# Mutating a nanobody against HypA

The target is the hydrogenase maturation factor HypA from Frankiaceae.

Target sequence: MHEMGVTTEIVERVSDRLASAAPPGAKVAAVRLEIGRLSGYTAESVRGCFELAAAGTPLEGARLDVTEPAGHGTCRTCGHAVDVADPLATCPSCGGTDLMVQDGQQLRVLGVELAPDAPAANRAGSG

Starting nanobody, numbered sequentially along the chain: EVQLVESGGGVVQPGGSLRLSCVASRIISRLNPRAWYRQTPGNQRDWLATIESDGITFYADSVKGRFTVSRDNAKNTVYLQMNSLRPEDTALYYCRDNKYDYWGQGTLVTVSS

Computed backbone of the complex, before any changes:
């Protein structure tokens, strides 16, 4: 499954980086994810795959905080800038269909929020 | 030679905001992960946030939603935007290069009424 494959890659990448980015034993509370509207993925489909892919990892039980930006494009007919929210969009200025799309196809991690620590693990360093 | 220099600390009232900067010397790669820590007297340094070379951020629970880390790789600089500051945020704030374990000298933030 395309969604499961990319979601598994995201979980693996975040899990690998967590070991060096944060104190040992950290658990993830949330992953902030950007899903461009032209990516072919939806927040709903990725969330379902994320729950499965995160099981047994430091990300188990984490929520997925998703934004779904439109792409940015230029109409080749009239030259105006166009926000492209789906692959069938037309230029709102001239009705043209020939749009040069610059972005909106991305699926990327923006950031990670950690779960609350046990008091001794985070603050106590005295130990 | 000083490798990391923090700045932007100061005195602010509760609820206020400050933006800290950390400039790294040219000998420290612009692609290394950077982290922010803080320390109160008598305690070990507490990790707050890390930003990876590609912009992915990690936040401790204690500061999520209030602090934002960002970077400008062209200037070899990372930032910590601190909002909704509380008296318990009073501390010496340090920048760290996670790959080579270099630390700055720290910049003091005091939140008091």
């Amino acid at each position: 499954m395309h969604e499961m494959g990319v979601t598994t890659e995201i979980v693996e990448r975040v899990s690998d980086r967590l070991a060096s980015a944060a104190p040992p034993g950290a658990k993830v509370a949330a992953v902030r994810l950007e899903i461009g509207r032209l990516s072919g993925y939806t927040a709903e489909s990725v969330r379902g795959c994320f729950e499965l892919a995160a099981a047994g990892t430091p990300l188990e039980g984490a929520r997925l905080d998703v934004t779904e930006p439109a792409g940015h494009g230029t109409c080749r007919t009239c030259g105006h800038a166009v926000d492209v929210a789906d692959p069938l969009a037309t230029c709102p200025s001239c009705g043209g269909t020939d749009l040069m799309v610059q972005d909106g196809q991305q699926l990327r991690v923006l950031g990670v929020e950690l779960a609350p620590d046990a008091p001794a693990a985070n603050r106590a360093g005295s130990g | 030679e000083v490798q990391l220099v923090e700045s932007g600390g100061g005195v602010v009232q509760p609820g206020g905001s400050l933006r800290l900067s950390c400039v790294a010397s040219r000998i420290i790669s612009r692609l290394n992960p950077r982290a922010w820590y803080r320390q109160t007297p008598g305690n070990q340094r507490d990790w707050l946030a890390t930003i990876e070379s590609d912009g992915i951020t990690f936040y401790a629970d204690s500061v999520k939603g209030r602090f934002t880390v960002s970077r400008d790789n062209a200037k070899n600089t990372v930032y910590l935007q601190m909002n909704s500051l509380r008296p318990e945020d009073t501390a010496l704030y340090y920048c760290r290069d996670n790959k080579y374990d270099y630390w700055g000298q720290g910049t003091l933030v005091t939140v008091s009424s």

All structures and binding outcomes here are computed predictions, not measurements.

## S53W

The first candidate puts tryptophan in place of the nanobody's S53, and it is expected to hurt badly. This CDR2 serine makes no consistent contact with the target, yet with tryptophan the complex can no longer be modelled reliably. The bulky ring may disturb the loop, though contacts offer no explanation. The starting design remains the reference, the best design so far.

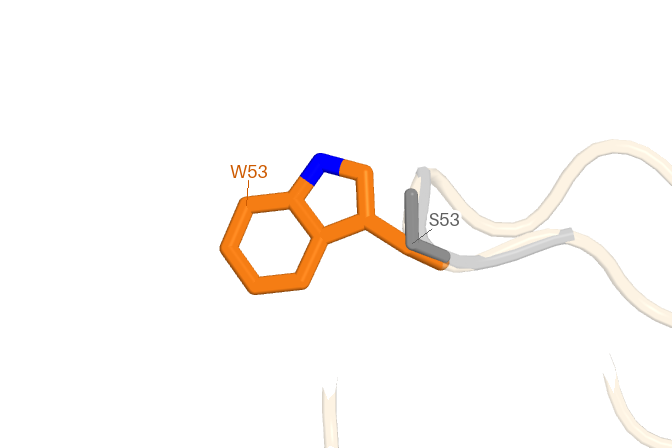
S53W overlaid on the reference pose, with the old side chain gray and the new one orange; target residues, blue in these close-ups, are too distant to appear. These views use one predicted model apiece and draw its polar contacts as dashes; the text follows the consensus of the predictions, so the two can differ.

## D54E

Lengthening the CDR2 residue D54 to glutamate is expected to help. The aspartate forms a salt bridge with R17 on a target helix. Glutamate keeps that bridge, lies against R17 and adds a second bridge to the target's R13, one turn away. The extra methylene probably lets the same charge reach both arginines.

Nearby, the nanobody's E52 gains its own salt bridge to R17, T57 hydrogen-bonds to the backbone of target L110, and F58 picks up target V14. This candidate becomes the reference.

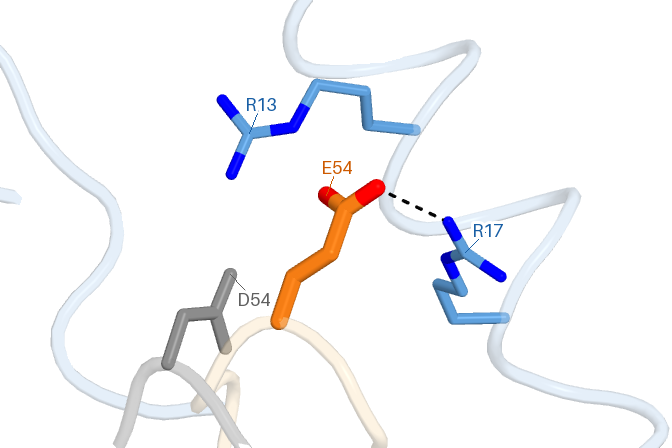
D54E with the target's R13 and R17.

## E52G

Trimming E52 in CDR2 to glycine is expected to hurt a great deal. In the reference, this glutamate rests against the target's R17 and pairs with its charge. Glycine has no side chain to do either job, which likely explains why no dependable binding mode emerges. E52 stays.

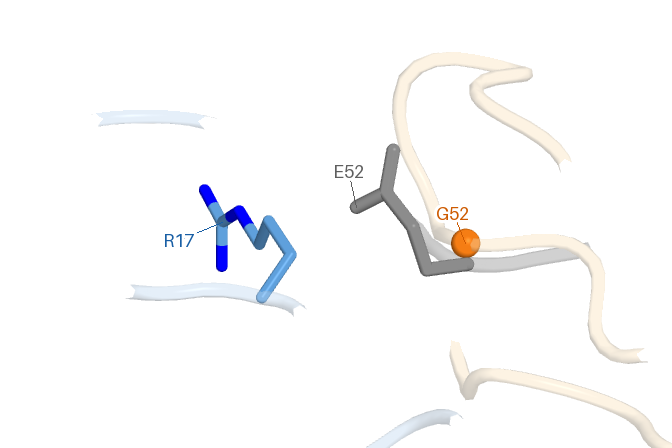
E52G overlaid on the reference pose beside target R17.

## T57F

Phenylalanine at CDR2 position 57 is expected to hurt. The threonine hydrogen-bonds to the backbone of L110 on a target strand, while its own backbone pairs with target V112. Phenylalanine keeps the V112 pairing and covers G111, but gives up the L110 bond.

The nanobody's Y59 gains contact with target V112 and E113. However, its W47 loses a hydrogen bond to the backbone of target A21, and its D61 ends up near the like-charged E113. These polar costs seem to outweigh the added packing, and the mutation is dropped.

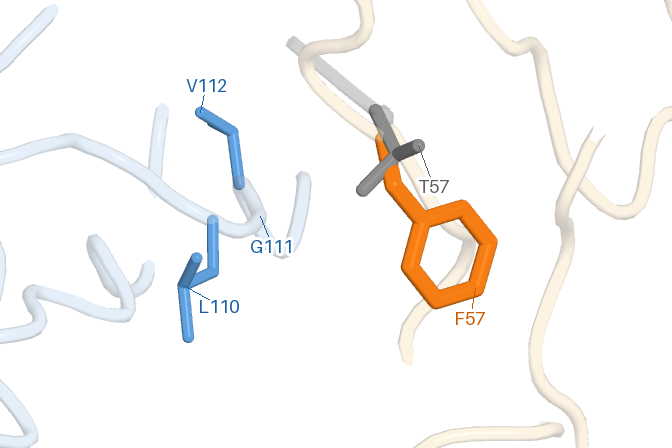
T57F with target residues L110, G111 and V112.

## D101M

Over in CDR3, swapping D101 for methionine is expected to hurt severely. The aspartate has no lasting contact with HypA, and the methionine candidate cannot be placed on the target with confidence. No lost interaction accounts for this, so any role for the aspartate may be indirect. The reference is unchanged.

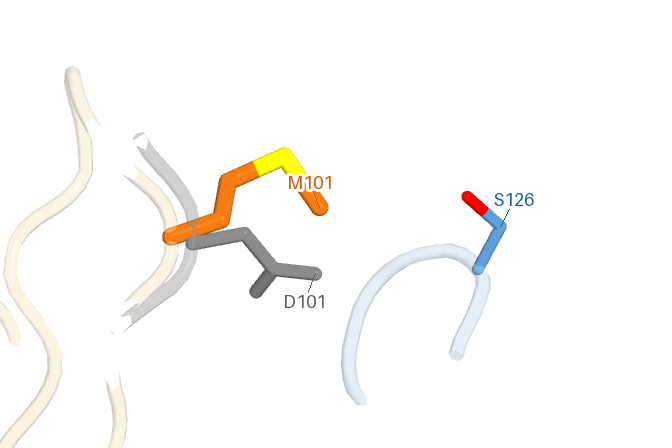
D101M overlaid on the reference pose near target S126.

## S53A

Replacing the nanobody's S53 with alanine is also expected to hurt substantially. In the current reference, the serine only grazes target R17, yet removing its hydroxyl leaves the docking uncertain. Since a small replacement fares poorly just as tryptophan does, bulk cannot be the whole story. Serine may help shape the CDR2 turn, and it is retained.

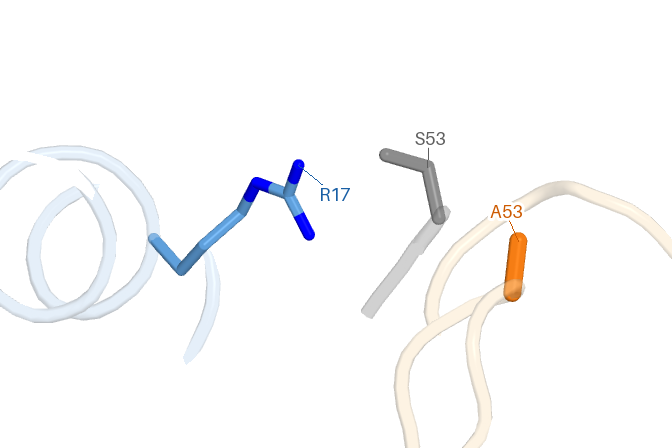
S53A next to the target's R17.

## E52Y

A tyrosine at nanobody position 52 is expected to hurt heavily. The glutamate's salt bridge and packing with target R17 disappear, and the nanobody adopts a different pose. There, the tyrosine lies against the target's H72, G73 and A81 and hydrogen-bonds to the backbones of G73 and V82. These contacts belong to another patch of HypA and apparently do not make up for leaving R17. The candidate is set aside.

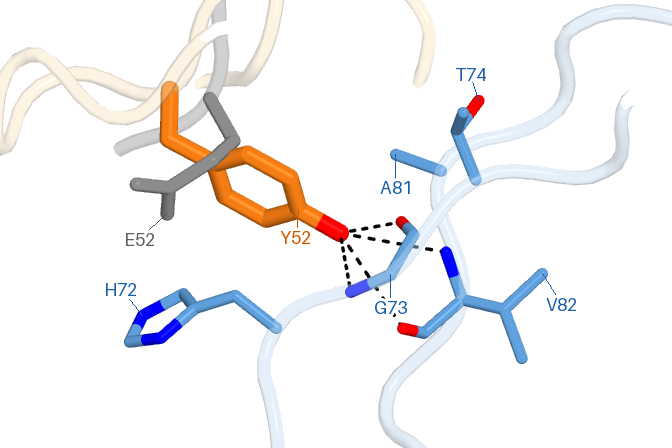
E52Y with target H72, G73, T74, A81 and V82, showing the reference nanobody overlaid on the candidate's pose.

## E54Y

Changing the nanobody's E54 to tyrosine is expected to hurt sharply. The glutamate bridges target R13 and R17, whereas the tyrosine candidate finds no convincing fit. An aromatic ring can stack against arginine, but it lacks the negative charge that aspartate and glutamate both supply here. The reference keeps E54.

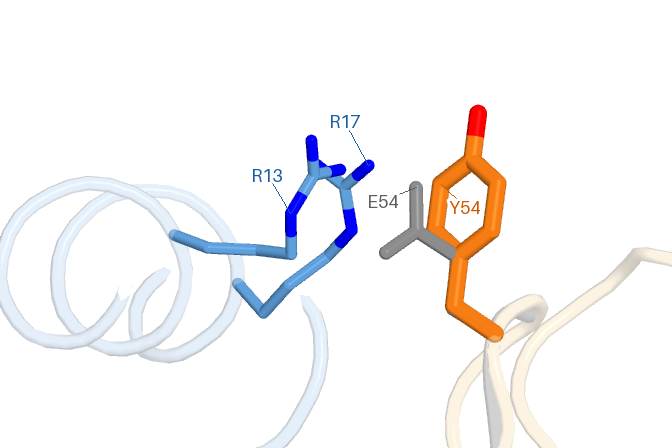
E54Y alongside target R13 and R17.

## F58Y

Adding a hydroxyl to F58 in CDR2 is expected to hurt a lot. The phenylalanine nestles among V14, R17, L18 and A21 of the target helix and V112 of the strand. With tyrosine, the modelled complex becomes unreliable. This largely nonpolar pocket probably has neither room nor a hydrogen-bond partner for the hydroxyl, so F58 stays.

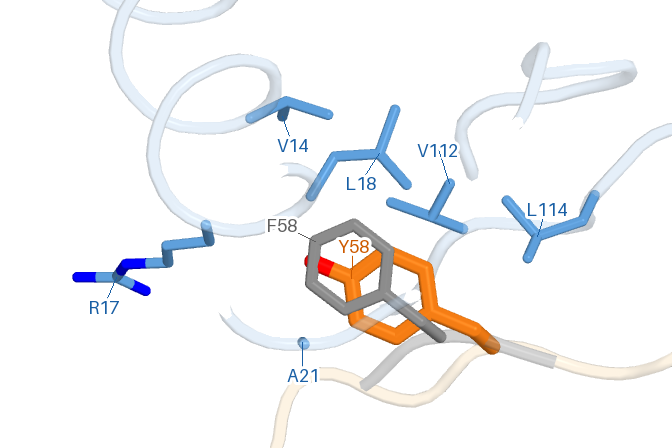
F58Y among target residues V14, R17, L18, A21, V112 and L114.

## I56T

The CDR2 mutation I56T is expected to hurt considerably. Isoleucine makes only light contact with the target's R13, R17, V109 and V112, but the smaller, more polar threonine yields no trustworthy pose. Those faint contacts hardly explain so large an effect. Isoleucine may shield the edge of the pocket holding its neighbor F58, and it remains in place.

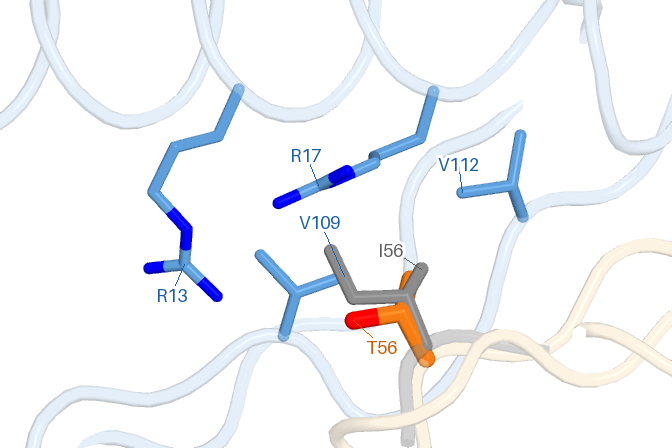
I56T overlaid on the reference pose with target R13, R17, V109 and V112.

## F58L

Leucine in place of the nanobody's F58 is expected to hurt greatly. The phenylalanine touches both the target helix and V112 on the strand, and without it no well-defined complex is predicted. Leucine is hydrophobic too, but smaller and branched. Together with F58Y, this suggests a pocket that selects for shape as well as nonpolar character. The mutation is not kept.

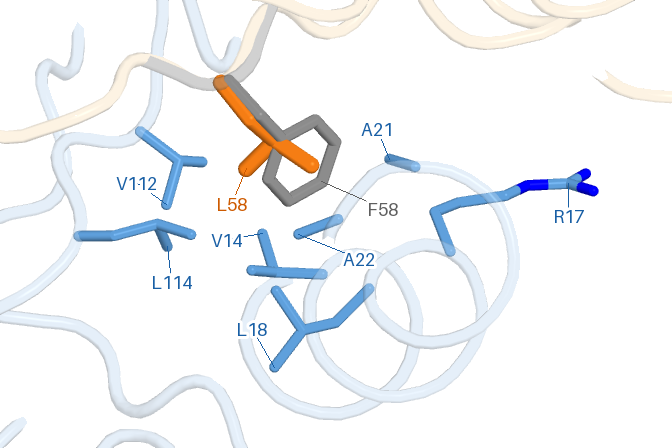
F58L overlaid on the reference pose amid target V14, R17, L18, A21, A22, V112 and L114.

## E52V

With valine at nanobody position 52, the change is expected to hurt badly. Valine restores some of the bulk that glycine lacks, but it cannot reproduce the glutamate's salt bridge to target R17, and the nanobody's placement is again in doubt. The missing charge is the likeliest common cause. The reference stands.

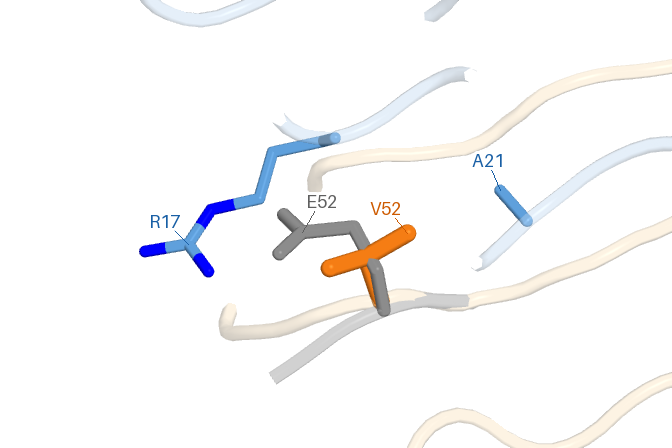
E52V overlaid on the reference pose near target R17 and A21.

## T57W

Putting tryptophan at the nanobody's T57 is expected to hurt severely. Threonine makes hydrogen bonds with the target backbone at L110 and V112, while the tryptophan candidate has no credible docked arrangement. Its fused rings may be too wide to lie along the strand, where phenylalanine at least preserves the V112 pairing. It is not carried forward.

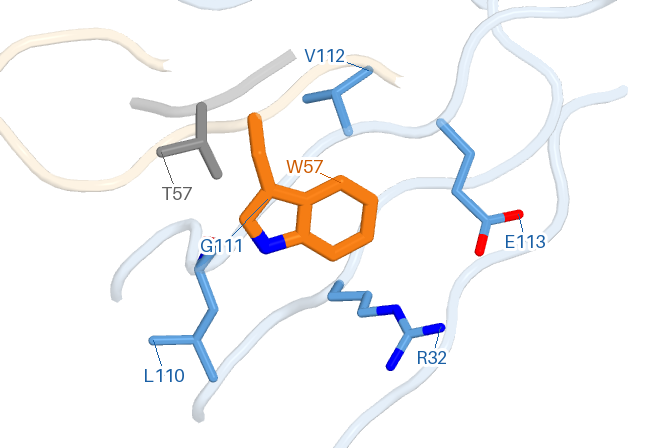
T57W with the target's R32, L110, G111, V112 and E113.

## E52L

Exchanging the nanobody's E52 for leucine is expected to hurt by a wide margin. Where glutamate engages target R17, leucine merely brushes target T74 and R76 in a shifted pose. The nanobody's W47 loses its hydrogen bond to A21, and E54 loses both its R13 salt bridge and its packing against R17.

Four uncharged replacements of different sizes now point the same way: the acid at 52 appears to hold CDR2 in position on the helix. E52 is kept.

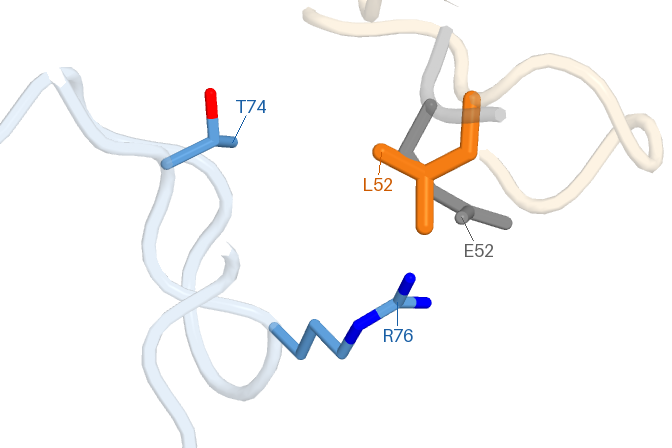
E52L with target T74 and R76, showing the reference nanobody overlaid on the candidate's pose.

## E54W

Tryptophan at nanobody position 54 is expected to hurt a great deal. It removes the carboxylate that pairs with target R13 and R17, and no reliable complex results. As with tyrosine, a broad ring seems a poor substitute for an acid facing two positive charges. The reference does not change.

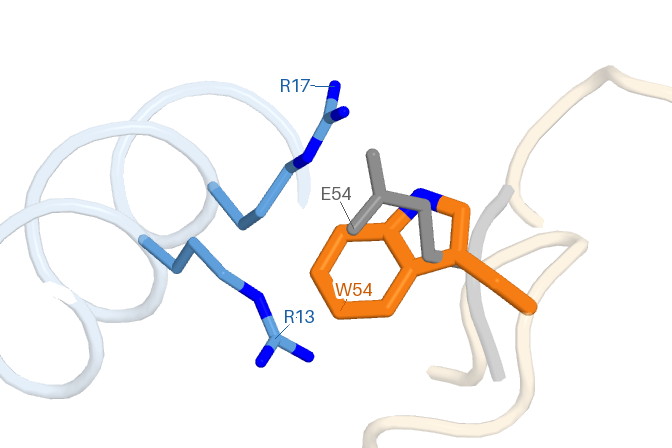
E54W overlaid on the reference pose beside target R13 and R17.

## D101Y

The CDR3 mutation D101Y is expected to hurt heavily. The aspartate makes no persistent target contact, yet tyrosine, like methionine, leaves the binding mode unresolved. Both remove a charge and add bulk, which might alter the short CDR3 loop, but the contacts cannot tell us. D101 stays.

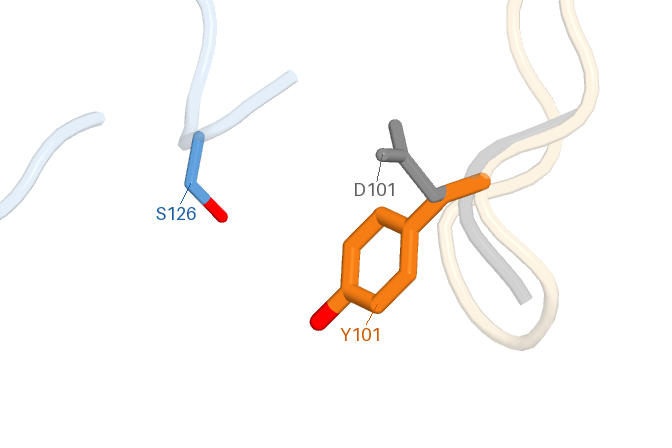
D101Y overlaid on the reference pose near target S126.

## Y59M

Replacing Y59 in CDR2 with methionine is expected to help. Both residues form backbone-to-backbone hydrogen bonds with the target's V112 and L114, so this pairing does not need the ring. Nearby, the nanobody's T57 now bonds to target L110 through its own backbone. E54 loses its packing against R17, and F58 loses contact with V14.

A slimmer, flexible side chain may let CDR2 align better with the target strand, though these mixed changes do not settle the cause. The candidate, carrying D54E and Y59M, becomes the reference.

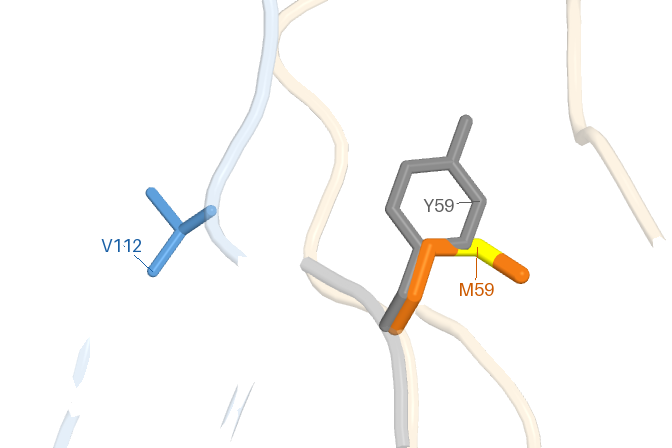
Y59M next to the target's V112.

## T50I

Isoleucine at CDR2 position 50 is expected to hurt substantially. The threonine sits against target A21 and hydrogen-bonds to its backbone, near the end of the helix. Isoleucine is similarly branched but larger and without a hydroxyl, and it gives no dependable pose. The lost hydrogen bond, crowding or both could be responsible. T50 is retained.

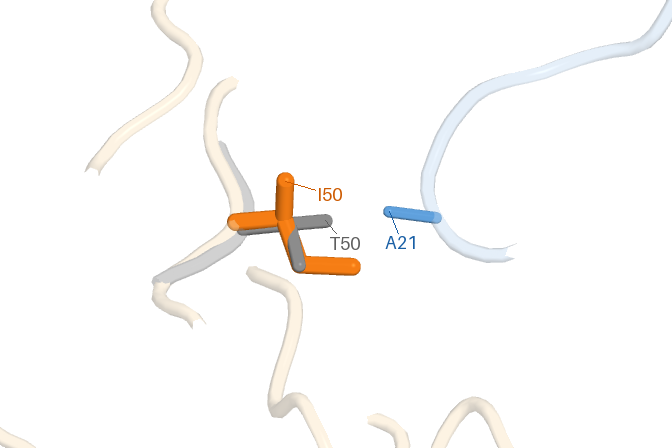
T50I beside target A21.

## T57Y

Mutating the nanobody's T57 to tyrosine is expected to help. Tyrosine keeps threonine's backbone pairing with target L110 and V112, lays its ring over L110 and G111, and adds a hydrogen bond to the target's R32.

That bond is a plausible advantage over phenylalanine, which has no hydroxyl, and tryptophan, which has a different shape. However, those two were tested before Y59M, so the changed background may also contribute. This candidate becomes the reference.

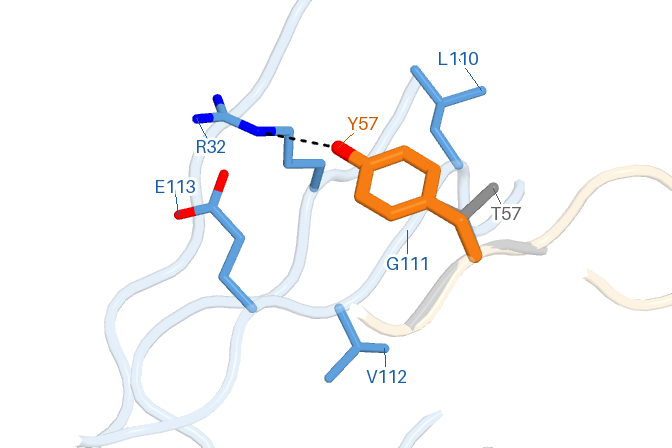
T57Y with target residues R32, L110, G111, V112 and E113.

## The resulting design

The best design combines D54E, T57Y and Y59M, all in CDR2. It is predicted to bind far better than the starting nanobody, with a confidently modelled interface.

Final sequence: EVQLVESGGGVVQPGGSLRLSCVASRIISRLNPRAWYRQTPGNQRDWLATIESEGIYFMADSVKGRFTVSRDNAKNTVYLQMNSLRPEDTALYYCRDNKYDYWGQGTLVTVSS

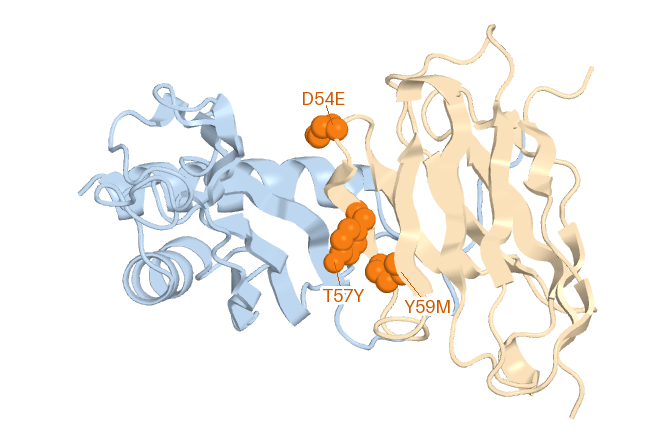
The final complex, with HypA in pale blue, the nanobody in pale orange and the mutated side chains as orange spheres.

## What HypA wants from a binder

The predictions favor a CDR2 that engages a target helix and strand together. Facing the helix, they favor glutamates at nanobody positions 52 and 54. Both pair with target R17 in the final model, although the earlier bridge to R13 is no longer evident. Every uncharged replacement tried at either position is expected to hurt badly.

Between helix and strand, phenylalanine is preferred at 58, against target R17, L18, A21 and V112, with isoleucine at 56 beside target V109. At 50, threonine offers a small side chain that can hydrogen-bond to the backbone of target A21.

Along the strand, nanobody residues 57 and 59 pair with the backbone of target L110, V112 and L114. The predictions favor methionine at 59 and, alongside it, a tyrosine at 57 that reaches target R32. Framework residue W47 adds a hydrogen bond to A21 and covers the target's A22, P23 and L114, though it was never varied.

The changes to avoid are neutralizing the two acids, reshaping F58, making I56 smaller and polar, making T50 larger and nonpolar, and assuming that any aromatic will suit 57. The predictions also favor leaving the nanobody's S53 and D101 alone, even though they make little or no contact with HypA.